Biochemist: The target is pantothenate kinase from Microlunatus, the enzyme that begins coenzyme A synthesis. The site is a charge-rich surface where helices meet strands and loops, and the binder is a 90-residue minibinder.

Target sequence: MKGDPADTVIRVQRISWPGPGADELYARAVQLVRAAGGRRRILGIAGAPASGKSTLAVELAERLGHEMPGAVAAVGMDAFHLSQAVLQRHGLVEVKGAPQTFDAIGYLRLLERIRHTDEIVYAPEFDRSIEDSIAHRIEIGPEVRLVVTEGNYLCLDADPWRAVHAALDQTWFVELDEPVRRQRLIERHLRYGRSQVEAEQRADGSDQRNAELIARSMLKPDVWIDQQP

Starting binder: MIDYSNINVDKYSDEEILELLEEAGIIDIEELDEERLEELIDYFQSQLRRDAERNYGKPSENKSDVKAGRFYLKILFILRKRLREAEEEE

How do they fit together?

Structural biologist: All structures and binding effects here are computed, not measured. The binder's second helix lies against target Glu212, Ala215 and Arg216. Its third helix runs from target Asp204, past Glu175 to Glu178, toward Trp224, Asp226 and Arg14.

Biochemist: What does the binder mutation F77Y do?

Structural biologist: It is predicted to improve binding. Phe77, on the third helix, rests against target Glu175, Leu176 and Asp177. Tyrosine keeps that packing and adds a hydrogen bond to target Asp226, so its hydroxyl probably explains the gain. This becomes the best design so far.

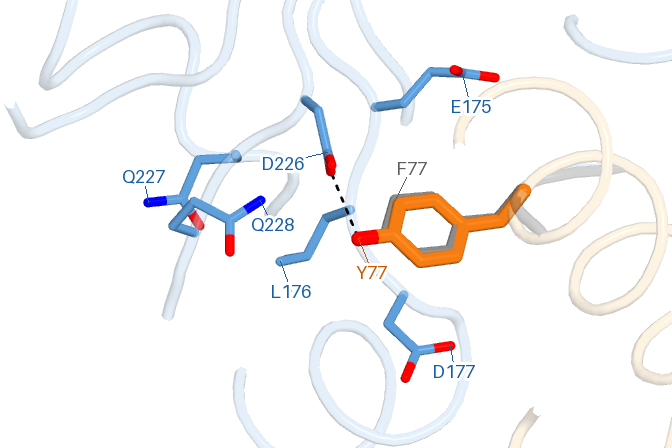
F77Y, with the old side chain gray, the new one orange and target residues, including Glu175, Leu176, Asp177 and Asp226, blue. Only one of the repeated predictions is pictured each time, with dashes for its possible hydrogen bonds; the text counts only contacts that most of the models share.

Biochemist: And adding E61R?

Structural biologist: That candidate ranks higher. Glu61, in a binder loop, has no lasting contact with the target, whereas arginine forms a salt bridge with target Glu212. That pairing seems to outweigh the like charge of target Arg209 nearby. Binder Val66 also gains a backbone hydrogen bond to target Gln208. The best design so far now carries F77Y and E61R.

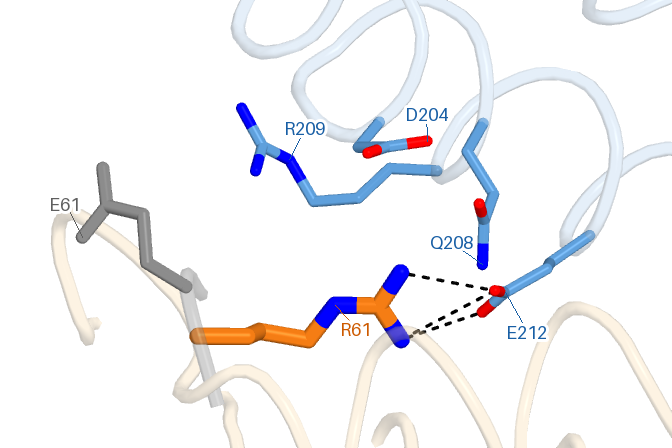
E61R beside target Asp204, Gln208, Arg209 and Glu212.

Biochemist: What about E90Q, at the binder's C-terminus?

Structural biologist: It is predicted to be neutral. Neither glutamate nor glutamine settles against the target, so the charge probably matters little here. Glu90 stays.

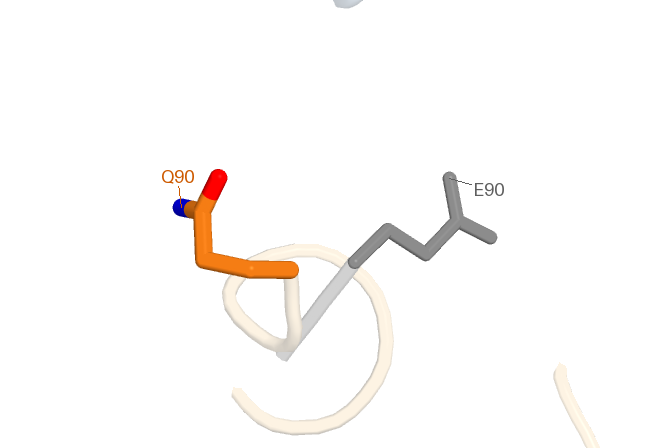
E90Q, with the old binder laid onto the new pose and no target residue near enough to draw.

Biochemist: How does R61A fare?

Structural biologist: It ranks lower than the best design so far. Alanine only grazes target Arg209, and both the salt bridge to target Glu212 and the backbone hydrogen bond to target Gln208 disappear. That supports a useful role for Arg61, which is retained.

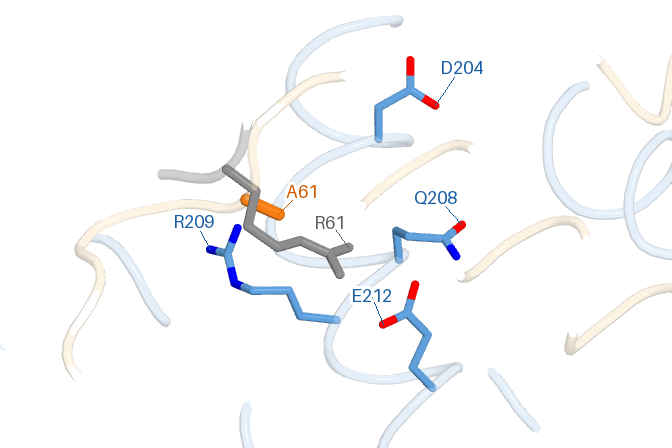
R61A near target Gln208, Arg209 and Glu212.

Biochemist: What happens with G69Y?

Structural biologist: It is predicted to be strongly deleterious and is dropped. Gly69, on the third helix, lightly touches target Gln208 and Glu212. With tyrosine, the binder cannot be placed reliably, so there are no new contacts to read. A ring plausibly has no room where the helices approach so closely.

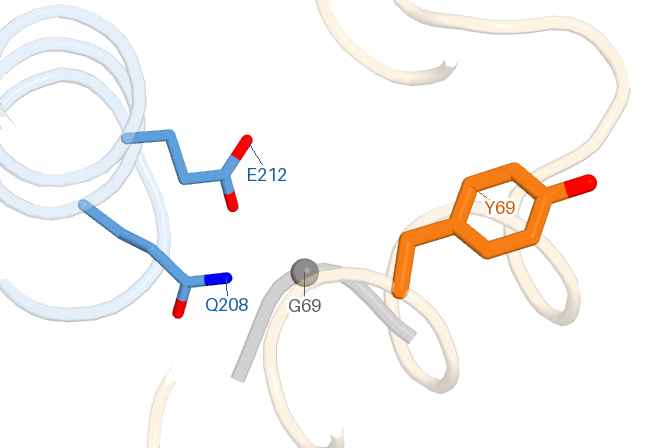
G69Y laid onto the earlier design's pose, by target Gln208 and Glu212.

Biochemist: And Q45E together with R80N?

Structural biologist: The pair ranks far lower, and neither is kept. Binder Gln45, on the second helix, and Arg80, on the third, both hydrogen-bond to the backbone of target Ala215. The glutamine also lies against target Arg216, and the arginine against target Glu175 and Trp224. No dependable arrangement emerges for the candidate. Glutamate lacks glutamine's hydrogen-bond donor and asparagine lacks arginine's reach, so either could be responsible.

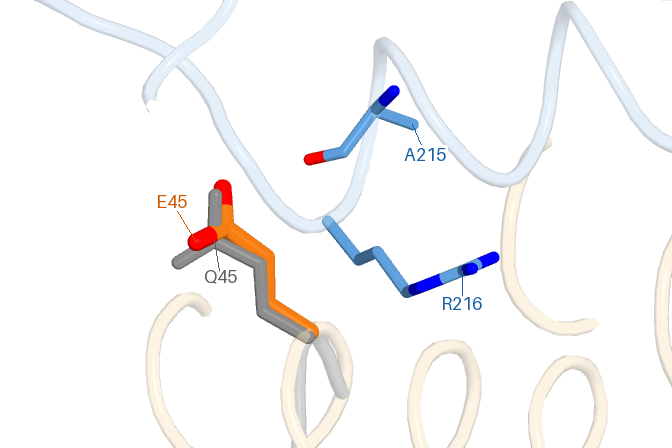
Q45E laid onto the earlier design's pose, by target Ala215 and Arg216.

Biochemist: What does R61M do?

Structural biologist: It is predicted to impair binding. Methionine lies along target Gln208 and Arg209 but cannot form the salt bridge to target Glu212, and binder Val66 again loses its backbone hydrogen bond. Length without positive charge appears insufficient, so arginine remains.

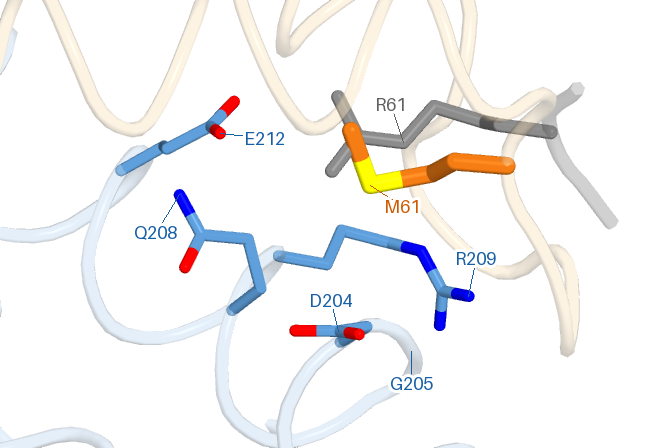
R61M among target Asp204, Gln208, Arg209 and Glu212.

Biochemist: How about Q45Y with R84W?

Structural biologist: This candidate is predicted to bind more weakly and is set aside. Binder Tyr45 touches target Ala215 but loses glutamine's hydrogen bond there. Late in the third helix, Arg84 contacts target Arg14 and Trp224, while tryptophan retains only Arg14. The backbone hydrogen bond to target Gln208 also goes. The cost cannot be assigned to either mutation alone.

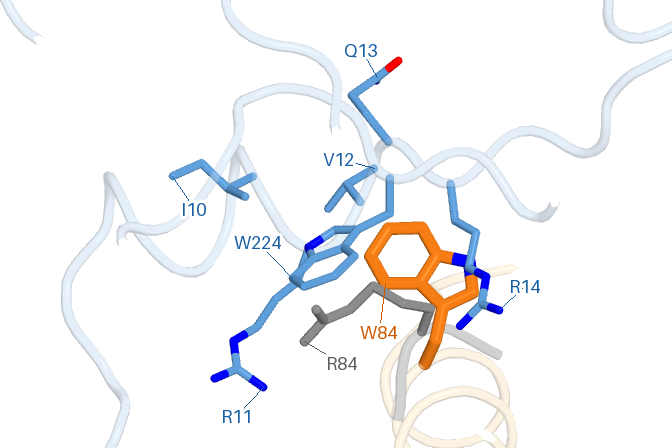
R84W near target Val12, Arg14 and Trp224.

Biochemist: And Y77W with R80D?

Structural biologist: Together they are predicted to impair binding severely, and both are discarded. The binder's placement becomes uncertain. Tryptophan lacks the tyrosine hydroxyl suited to target Asp226, while aspartate would put a short, acidic side chain where arginine meets target Glu175 and Trp224. Bulk, charge repulsion or lost hydrogen bonds could each contribute.

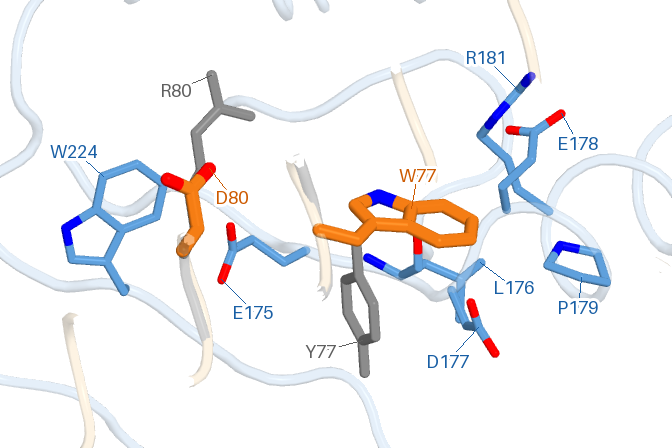
Y77W and R80D laid onto the earlier design's pose, near target Glu175, Leu176, Asp177 and Trp224.

Biochemist: What comes of V66L plus R70D?

Structural biologist: That combination ranks far lower and is not adopted. Early in the third helix, Val66 sits against target Asp204, and binder Arg70 forms a salt bridge with target Glu178. The candidate docks differently, with both new residues contacting target Arg162. Repulsion between the new aspartate and Glu178 is a plausible cause, though leucine's share is unknown.

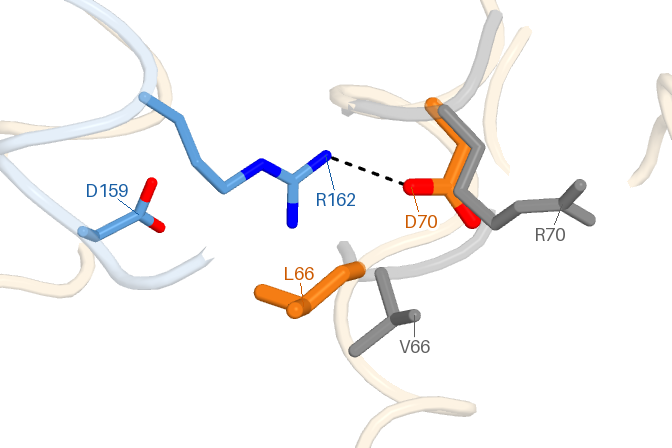
V66L and R70D by target Asp159 and Arg162, with the old binder laid onto the new pose.

Biochemist: And R70E with K81L?

Structural biologist: Much weaker binding is predicted, so neither goes forward. The binder again docks differently, its Glu70 merely brushing target Arg162. Lys81, on the third helix, has only a glancing contact with target Arg14 and Asp226, and leucine has no stable partner. Both candidates with an acid at position 70 lose the bridge to target Glu178, which points to charge reversal without isolating it.

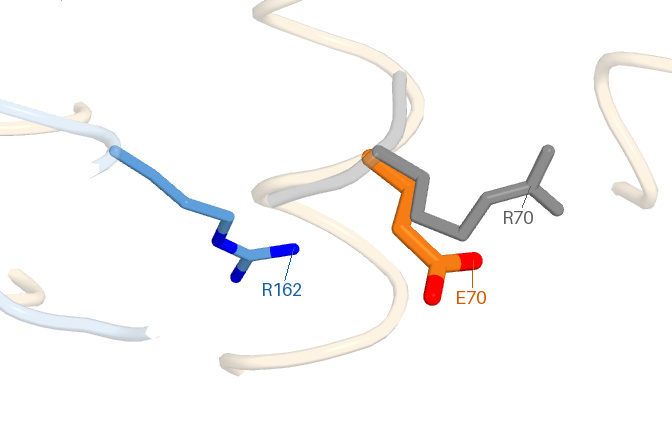
R70E by target Arg162, with the old binder laid onto the new pose.

Biochemist: What about E90R?

Structural biologist: It ranks about level with the best design so far. Unlike glutamate, arginine reaches target Val9, but this peripheral contact apparently adds little. Glu90 is retained.

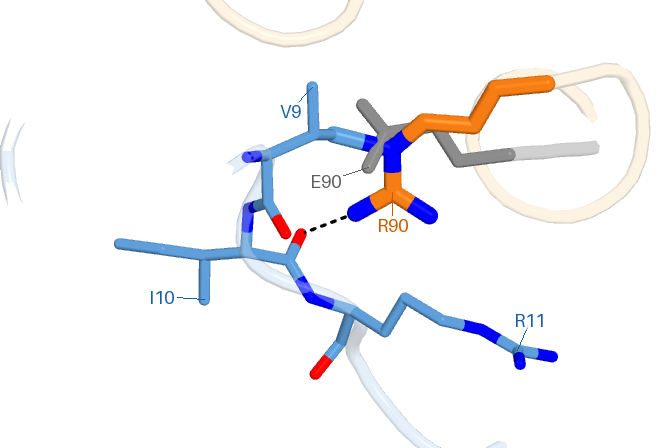
E90R beside target Val9, Ile10 and Arg11.

Biochemist: How does R84K compare?

Structural biologist: The prediction is neutral. Lysine keeps the contact with target Arg14 and gives up Trp224. Elsewhere, binder Glu34 gains a salt bridge to target Arg11, while the backbone hydrogen bond to target Gln208 is lost. Such changes may cancel out, and Arg84 stays.

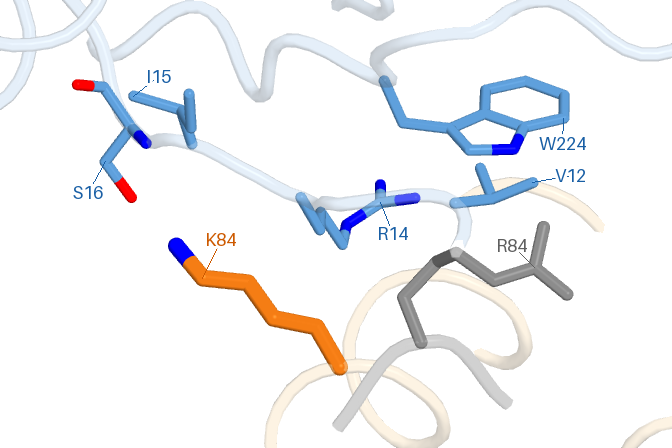
R84K near target Arg14, Ile15 and Trp224.

Biochemist: What does L73N do?

Structural biologist: It is predicted to be highly deleterious, so leucine remains. Midway along the third helix, Leu73 nestles against target Glu178, Ala211 and Glu212. With asparagine, no trustworthy complex emerges. Leucine probably covers the alanine and the carbon stems of the glutamates, a job that a polar amide does poorly.

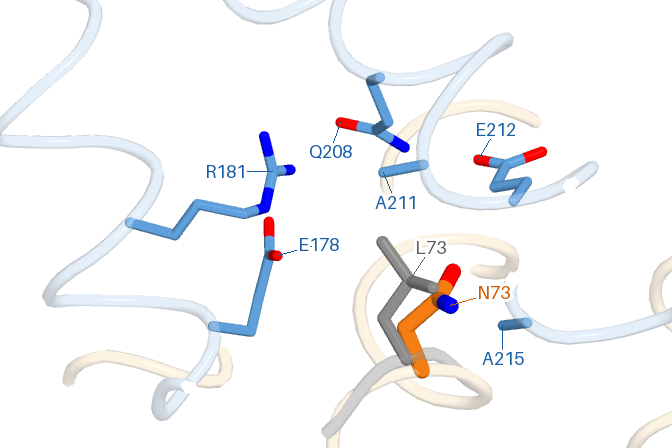
L73N laid onto the earlier design's pose, among target Glu178, Ala211 and Glu212.

Biochemist: And G69F?

Structural biologist: It ranks far lower and is dropped. Glycine's light contact with target Gln208 and Glu212 again gives way to an uncertain placement. Since phenylalanine behaves like tyrosine, ring bulk is a likelier cause than the hydroxyl.

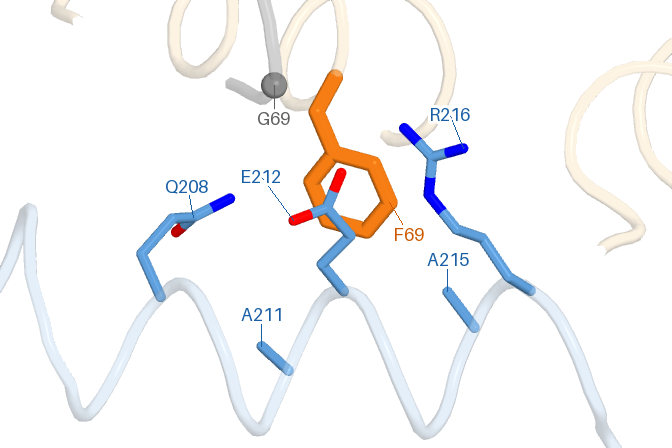
G69F near target Gln208, Ala211 and Glu212.

Biochemist: What happens with V66I and A86V?

Structural biologist: This candidate is predicted to bind more tightly and becomes the best design so far. Like valine, binder Ile66 rests on target Asp204 and makes the backbone hydrogen bond to target Gln208. Position 86, near the third helix's end, has no persistent target contact with either side chain. Isoleucine may fill its space better, but the contacts do not explain the gain or separate the mutations.

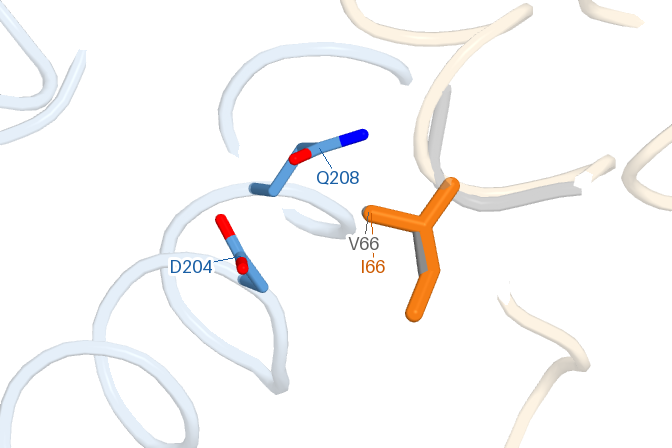
V66I beside target Asp204 and Gln208.

Biochemist: And Q45A with L76Q?

Structural biologist: They are predicted to be deleterious together, and neither is kept. Binder Ala45 loses the hydrogen bond to target Ala215 and only skims Arg216. Position 76, on the third helix, scarcely reaches target Ala215 as leucine or glutamine. The binder shifts, losing the hydrogen bond to target Gln208 and a salt bridge that its Lys81 makes with target Asp226 in the best design so far. Losing glutamine may loosen the fit, though L76Q could contribute.

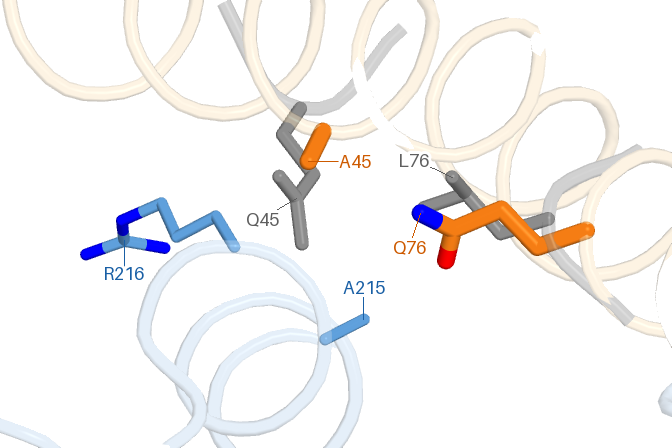
Q45A and L76Q by target Ala215 and Arg216.

Biochemist: Which design is best overall?

Structural biologist: The one carrying E61R, V66I, F77Y and A86V. It ranks far higher than the start, and its interface is predicted with confidence.

Final binder: MIDYSNINVDKYSDEEILELLEEAGIIDIEELDEERLEELIDYFQSQLRRDAERNYGKPSRNKSDIKAGRFYLKILYILRKRLREVEEEE

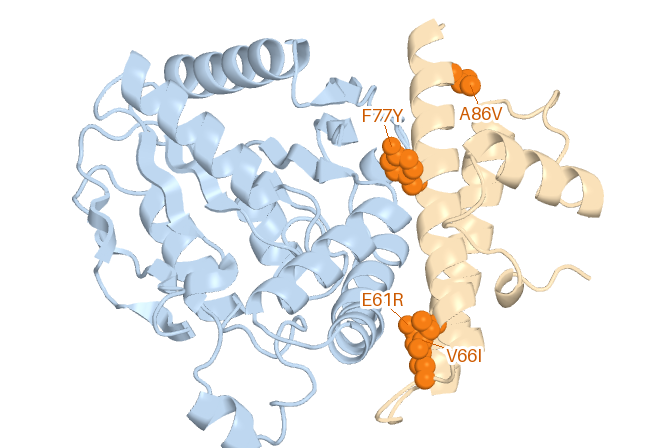
The final complex, with the target pale blue, the binder pale orange and side chains that differ from the start as orange spheres.

Biochemist: So what does this target want from a binder?

Structural biologist: The predictions favor a third helix with nonpolar Leu73 against target Ala211, and Tyr77 combining ring packing with a hydrogen bond to target Asp226. Around these, basic binder residues meet target acids: Arg61 pairs with Glu212, Arg70 with Glu178, Lys74 with Asp177 and Lys81 with Asp226. Of those pairs, only the first is supported by single mutations.

They also favor keeping binder Gln45 and Arg80 as hydrogen-bond donors to the backbone of target Ala215, and taking Ile66 together with Val86, though all of that rests on paired changes. Binder position 84 accepts arginine or lysine, and position 90 tolerates either charge. They disfavor aromatic rings in place of Gly69, a polar amide at 73, loss of the arginine at 61 and, less certainly, acidic side chains at 70 or 80, which face the target's glutamates.